Mutating a nanobody against a Helicobacter pylori prolyl isomerase

Our target is peptidyl-prolyl cis-trans isomerase from Helicobacter pylori: MMDPIKTYEIKEEELAKTAYATIKTNKGNIALELFYKDAPQAVSNFVTLAKEGFYNGLNFHRVIAGFVAQGGCPYGTGTGGPGHRIKCEVAHNPNKHKRGSISMAHAGRDTGGSQFFLCFVDLPHLDGEHTVFGKITSAEGLSVLDKIKQGDIIESVVFSSSL

Our starting nanobody, numbered straight along its chain, is: QVQLVESGGALVQPGGSLRLSCAASGFTSETLAMRWYRQAPGKEREWVAGILARSGLKSYEDSVEGRFTISRDDARNTVYLQMNSLKPEDTAVYYCTKMAEDLSSGEVRFYWGQGTQVTVSS

Structure prediction before any mutation:
């Protein structure tokens, strides 16, 4: 019983209005640039869920030092999603997993739902397997990322068209 | 008929307290989270507090942490927001919301109450 694939049809000019995100956490704010031209489905999915309040009050349920901080599970366990999945956007995506990248978590190709991870370090073994859909834009955001521990809270996610 | 009904909104002076209630009825879905949002005049709706159903984890927006407390009574299907040390900037319509998983499809849906007005004015 696999969740259905959802395909977003949000126009590029509309995605440009949400080209930047701030994940507000109990440890501070993480400002992101979203790669809406390279990963329009992952960006559309993230923006749509965030605007509906899906992420509000969810935790970083899996945080592994030297690897990733992962969140976005509505159960808080890593087993949940939004009731749909999106296709991986890796074939024409030049973005690599670098320190500060945001990427789609999944349990195999084309199974990403709501869960995402932030990279503490470069993770080249994930390139081509997970959709990188954005990056942290500042040293301040990277400093906040470094403070994220398992159980920390996504308070809200807000968007803008510019830094 | 699925329903979320907020109550307890009132006019209070700065520094006062209110307790909001949200009674849920008619749901056959699995609750994932209960939340409070607020919308001040001319502003966008903002998340205030939440509680995750499975873990009981509580979380708060920074400006209300330490002043507001979310709680629940599972036997009554009711969620509360205790609001202490109220400030004029807390003036808003407060909405109870539910994030729930449809049992048959697994789809996550969002349900909203009609709101209750809180006014903090000297």
């Amino acid at each position: 019983m696999m969740d259905p694939i959802k395909t977003y049809e949000i126009k590029e000019e509309e995605l440009a209005k949400t080209a930047y995100a701030t994940i507000k956490t109990n440890k501070g704010n993480i400002a992101l640039e979203l790669f809406y031209k390279d990963a329009p489905q992952a960006v559309s999915n993230f923006v749509t869920l965030a605007k509906e309040g899906f992420y509000n009050g969810l935790n970083f349920h899996r945080v592994i030092a030297g690897f990733v901080a992962q969140g976005g599970c509505p159960y808080g366990t890593g087993t949940g999603g939004p009731g749909h999945r999106i296709k991986c956007e890796v074939a024409h995506n030049p973005n690599k997993h670098k320190r500060g990248s945001i990427s789609m978590a999944h349990a195999g190709r084309d199974t990403g739902g709501s869960q995402f991870f932030l990279c503490f370090v470069d993770l080249p073994h994930l390139d081509g397997e997970h959709t990188v859909f954005g990056k942290i834009t500042s040293a301040e955001g990277l400093s906040v990322l470094d403070k994220i521990k398992q159980g920390d809270i996504i308070e809200s996610v807000v968007f803008s068209s510019s830094l | 008929q699925v329903q979320l009904v907020e109550s307890g909104g009132a006019l209070v002076q700065p520094g006062g307290s209110l307790r909001l209630s949200c009674a849920a009825s008619g749901f056959t879905s699995e609750t994932l989270a209960m939340r409070w949002y607020r919308q001040a005049p001319g502003k966008e709706r903002e998340w205030v507090a939440g509680i995750l159903a499975r873990s009981g984890l509580k979380s708060y927006e920074d400006s209300v942490e330490g002043r507001f407390t979310i709680s629940r009574d599972d036997a009554r299907n009711t969620v509360y927001l205790q609001m202490n040390s109220l400030k004029p900037e807390d003036t808003a319509v407060y909405y109870c919301t539910k994030m729930a998983e449809d049992l048959s499809s697994g789809e996550v849906r969002f349900y909203w109450g009609q709101g209750t007005q809180v006014t903090v004015s000297s």

Every complex we discuss is a computed model, and every binding outcome is predicted from those models rather than measured.

We begin with Arg35Glu+Val108Phe. The nanobody's Arg35, in CDR1, hydrogen-bonds to the backbone of target Gly53, Phe54 and Asn56. Its Val108, in CDR3, rests against target Phe54 and Pro82, sharing a backbone hydrogen bond with the proline. This design is predicted to bind far worse, so the starting sequence remains our parent. No reliable binding position emerges. Either the charge reversal or the bulky ring could be responsible.

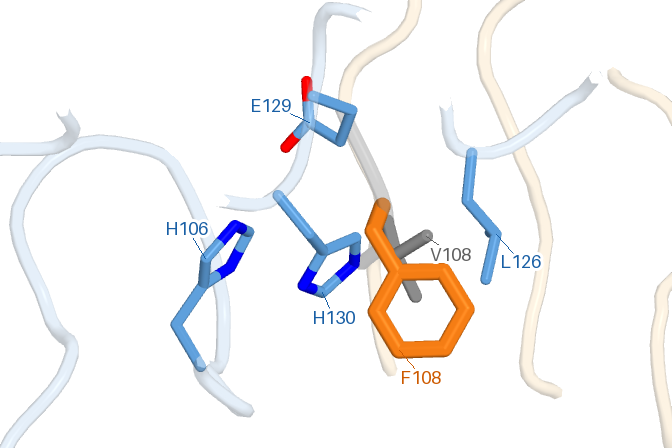
Val108Phe, with the old binder overlaid on the new pose, shows the old side chain in gray, the new in orange, and target His106, Leu126, Glu129 and His130 in blue. Here and below, any dashes link polar atoms that lie close in one sampled model; the description keeps to bonds found in a majority of the models.

Next comes Arg54Leu+Ala100Gly+Glu107Arg. Arg54, in CDR2, lies against target Tyr75. In CDR3, Ala100 has no lasting contact, while Glu107 grazes target Pro82 and Gly83. The combination is predicted to be very harmful, and we drop it. The model cannot place this nanobody with confidence, so no contacts tell us which mutation is at fault.

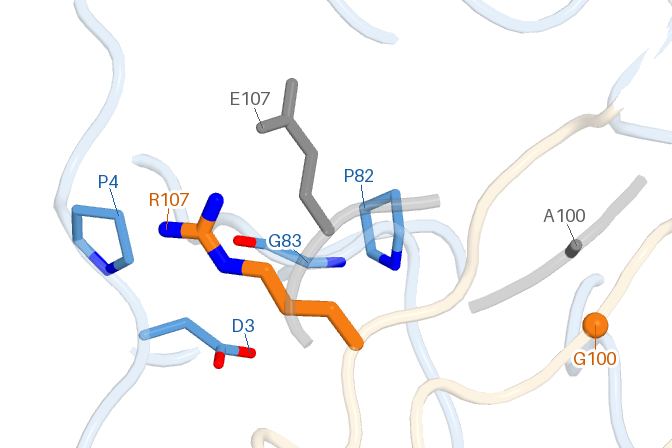
Glu107Arg and Ala100Gly appear with target Asp3, Pro4, Pro82 and Gly83.

Now consider Ser55Thr+Leu103Phe, in CDR2 and CDR3, where neither original residue consistently touches the target. This design is predicted to bind far better and becomes the parent. Thr55 brushes target Tyr75, Gly76 and Thr77, Phe103 finds no steady partner, and the nanobody's Glu61 now sits near the like-charged target Glu155. Threonine's extra methyl might help settle CDR2, but these contacts hardly explain so large a gain, and we cannot credit either mutation alone.

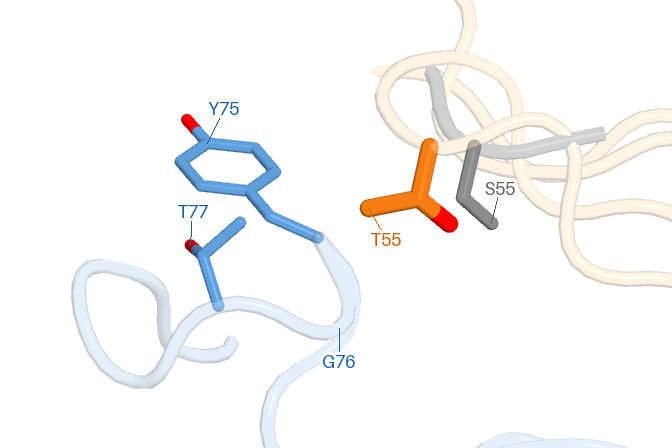
Ser55Thr is shown beside target Tyr75, Gly76 and Thr77.

Leu32Met+Leu57Ser replaces two leucines. Leu32, in CDR1, contacts target Pro74 and Tyr75, and Leu57, in CDR2, covers Asn59 and Ile153 on the target's strands. The prediction is worse binding, so the parent stays. Met32 keeps both partners, but Ser57 only skims Asn59 and misses Ile153. Lost hydrophobic cover is the likely cost, despite new contacts elsewhere.

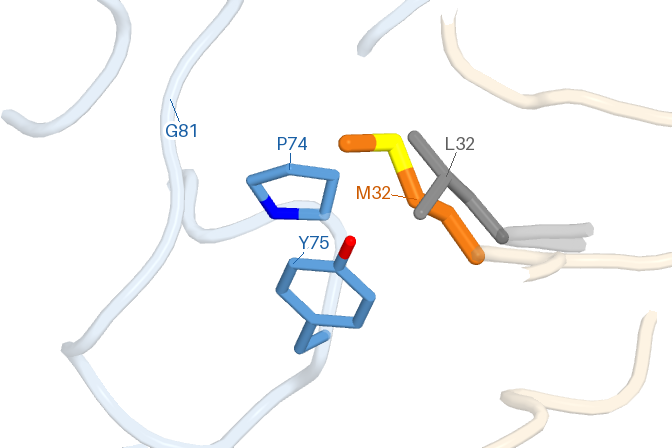
Leu32Met is drawn with target Pro74, Tyr75 and Gly81.

With Leu52Tyr+Arg54Trp+Val108Phe we introduce three aromatic side chains. Leu52, in CDR2, lightly touches target residues 57 to 59 and 74 to 76. Arg54 meets target Tyr75, and Val108 meets target Phe54 and Pro82. Predicted binding is far worse, and we keep the parent. There is no dependable pose, perhaps because the rings crowd the interface. Val108Phe has now accompanied this result twice, though never on its own.

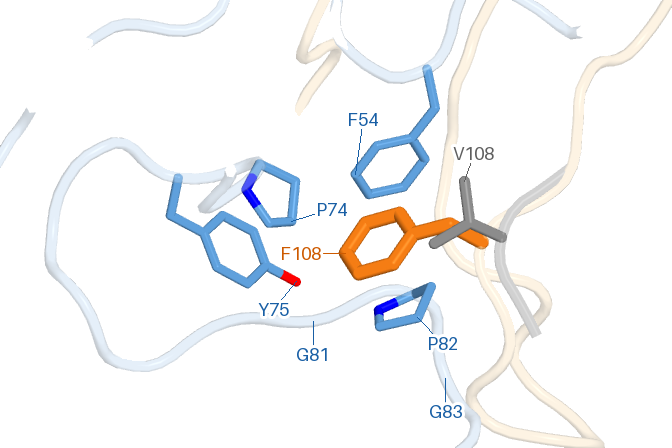
Val108Phe is shown with target Phe54, Pro74, Tyr75 and Pro82.

What about Leu52Ile alone, which moves the branch point of that lightly touching leucine? It is predicted to be harmless but no improvement, and is not carried forward. Ile52 sits more snugly against target Leu58, Tyr75 and Gly76, and the nanobody's Arg54 gains a hydrogen bond to that tyrosine. Closer contact here apparently adds little.

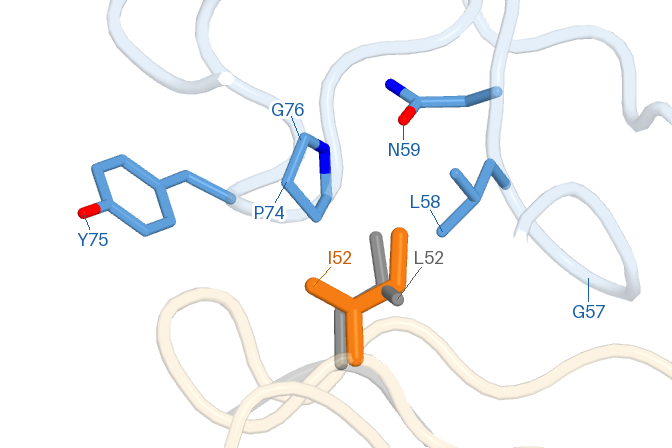
Leu52Ile appears among target Gly57, Leu58, Asn59, Pro74, Tyr75 and Gly76.

Now take Arg54Leu by itself, replacing the arginine that leans on target Tyr75. Predicted binding is about the same, and the parent stands. Leu54 leans on the same ring, suggesting that a nonpolar stretch of side chain is enough and the charge is dispensable.

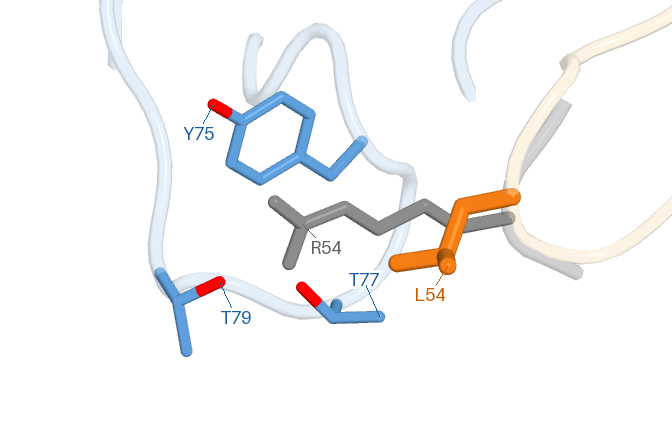
Arg54Leu is drawn with target Tyr75, Thr77 and Thr79.

Glu107Trp changes a CDR3 glutamate that, in the current parent, forms a salt bridge with target Lys6 and a hydrogen bond with target His84. This mutation is predicted to be very harmful, and we discard it. Tryptophan touches both residues but makes neither polar interaction, so this patch probably prefers a carboxylate. That also makes Glu107Arg a plausible culprit in our second design.

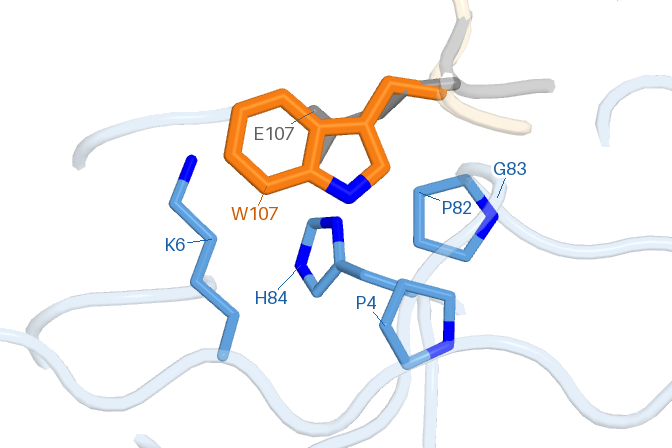
Glu107Trp is shown with target Pro4, Lys6, Pro82 and His84.

Ala53Ile enlarges a CDR2 residue that has no regular contact with the target. The design is predicted to bind better, and it is our new parent. Ile53 has no regular contact either, so the interface offers no direct explanation. A larger, branched side chain may steady the loop.

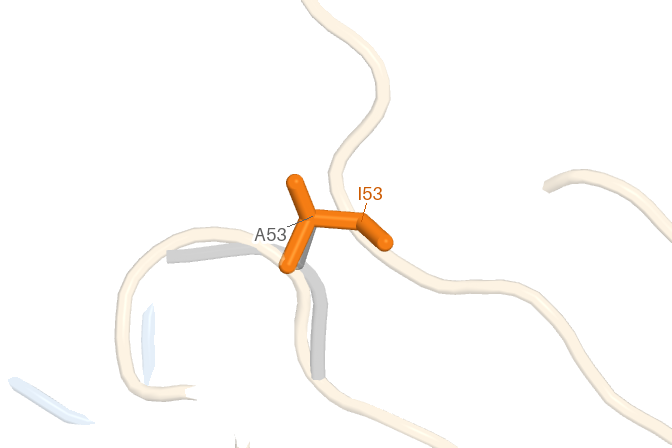
Ala53Ile is shown with no target residue near enough to draw.

Back in CDR3, we have Met99Tyr+Phe110Arg. Met99 nestles against target Phe54 and Pro74, and Phe110 against target Glu52, Gly53 and Phe54. Together the mutations are predicted to make binding far worse, and neither is kept. The nanobody shifts: Tyr99 meets target Pro74 and Tyr75, Arg110 scarcely reaches target Phe54, and Arg35 loses its hydrogen bond to that residue's backbone. The pair probably breaks up a hydrophobic cluster around the target's phenylalanine.

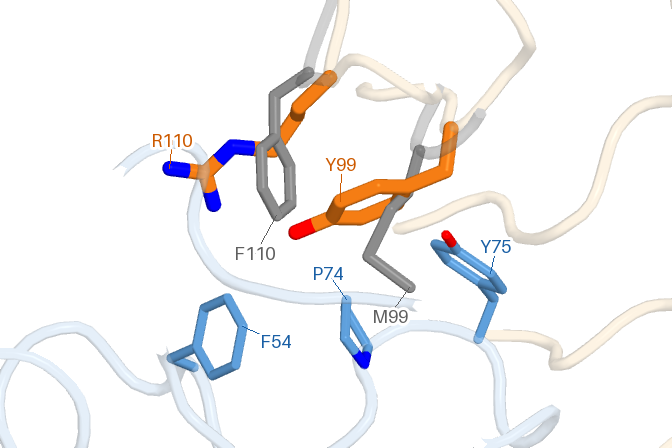
Met99Tyr+Phe110Arg appears with target Phe54, Pro74 and Tyr75, the old binder overlaid on the new pose.

Arg54Leu+Ser104Arg changes the arginine on target Tyr75 along with a CDR3 serine that has no stable contact. The pair is predicted to be neutral, so the parent is unchanged. Leu54 holds on to the tyrosine and Arg104 finds no partner, which presumably leaves the interface much as it was.

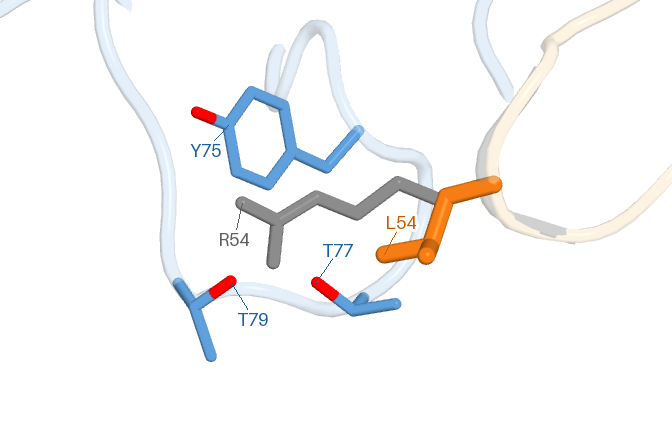
Arg54Leu sits beside target Tyr75, Thr77 and Thr79.

Arg35Met replaces the CDR1 arginine that hydrogen-bonds to the backbone of target Gly53, Phe54 and Asn56. It is predicted to be harmless, without a gain, and the parent keeps its arginine. Met35 gives up those bonds but still lies against Asn56, so they seem less important than they look. The trouble in our first design more likely came from the added negative charge, from Val108Phe, or from both.

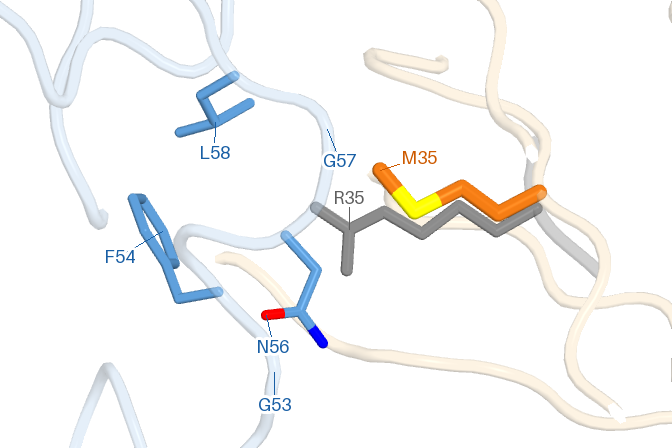
Arg35Met is drawn with target Gly53, Phe54, Asn56, Gly57 and Leu58.

Arg54Leu returns alone, again at the contact with target Tyr75, but now beside the nanobody's Ile53. Predicted binding hardly moves, and we stay with the parent. Leucine once more takes over the contact, consistent with either side chain serving here.

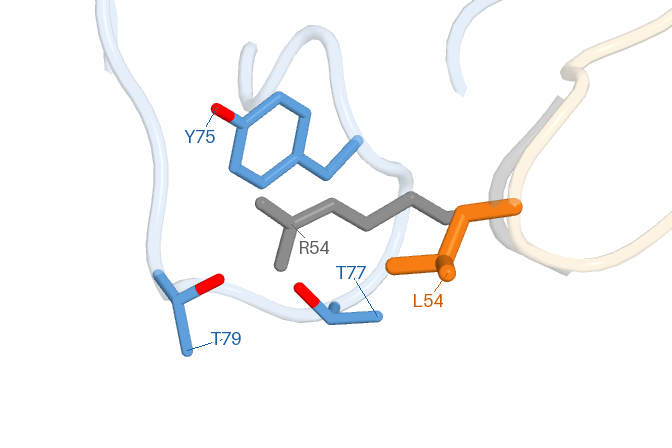
Arg54Leu appears with target Tyr75, Thr77 and Thr79.

Now consider Arg54Leu+Ala100Gly+Glu101Arg. Arg54 rests on target Tyr75, Ala100 has no persistent contact, and Glu101, in CDR3, hydrogen-bonds to the same tyrosine. This combination is predicted to be slightly helpful and becomes the parent. Leu54 keeps its contact, Gly100 adds none, and Arg101 only grazes target Tyr75 and residues 81 to 83. The nanobody's Glu30 now lies against Tyr75 and hydrogen-bonds to it, while its Glu107 loses the bond to target His84. Glu30 may compensate for Glu101, but we cannot assign the small gain to one mutation.

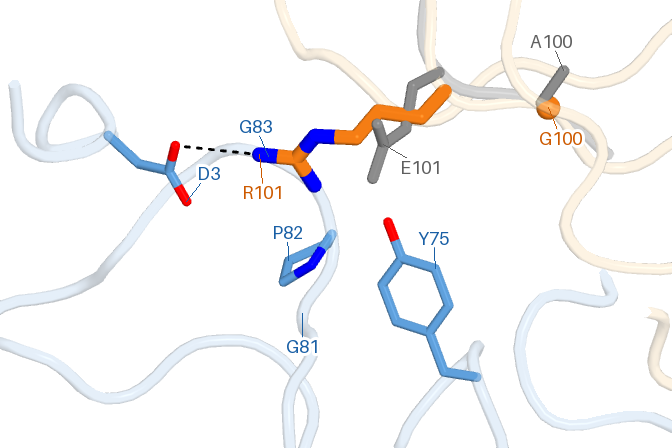
Glu101Arg and Ala100Gly are shown with target Asp3, Tyr75, Gly81, Pro82 and Gly83.

That design is our best overall. It carries Ala53Ile+Arg54Leu+Ser55Thr+Ala100Gly+Glu101Arg+Leu103Phe, has a confidently modeled interface, and is predicted to bind far better than the start. Its sequence is: QVQLVESGGALVQPGGSLRLSCAASGFTSETLAMRWYRQAPGKEREWVAGILILTGLKSYEDSVEGRFTISRDDARNTVYLQMNSLKPEDTAVYYCTKMGRDFSSGEVRFYWGQGTQVTVSS

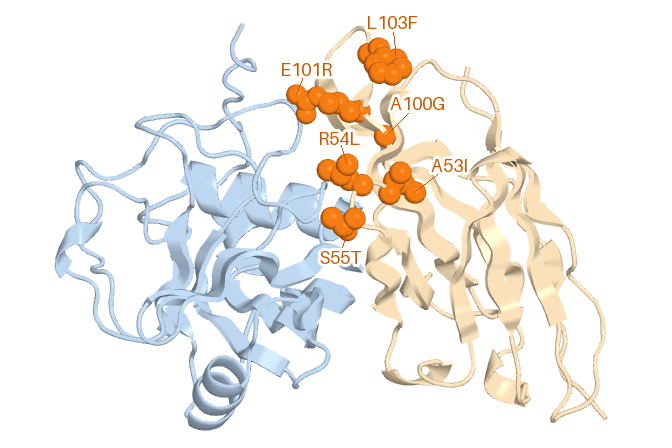
The whole final complex shows the target in pale blue, the nanobody in pale orange, and the side chains that differ from the start as orange spheres.

So what does this target want? The predictions favor nonpolar side chains around its Phe54, supplied by the nanobody's Met99, Val108 and Phe110. They favor hydrophobic cover from Leu57 on target Ile153, and an acidic residue at binder position 107, facing target Lys6. Target Tyr75 is held by the binder's Leu32, a hydrogen bond from Glu30, and either leucine or arginine at 54. Around target Asn56 sit the framework's Tyr37 and Trp47, both untested, and position 35, where arginine or methionine will do.

The clearest predicted gains come from the edge of the interface and beyond, with Ile53 and the pair Thr55 and Phe103. The predictions argue against replacing Glu107 with tryptophan. Less certainly, because these mutations came in groups, they also argue against serine at 57, glutamate at 35, arginine at 107, tyrosine at 99 with arginine at 110, and large rings at 52, 54 and especially 108.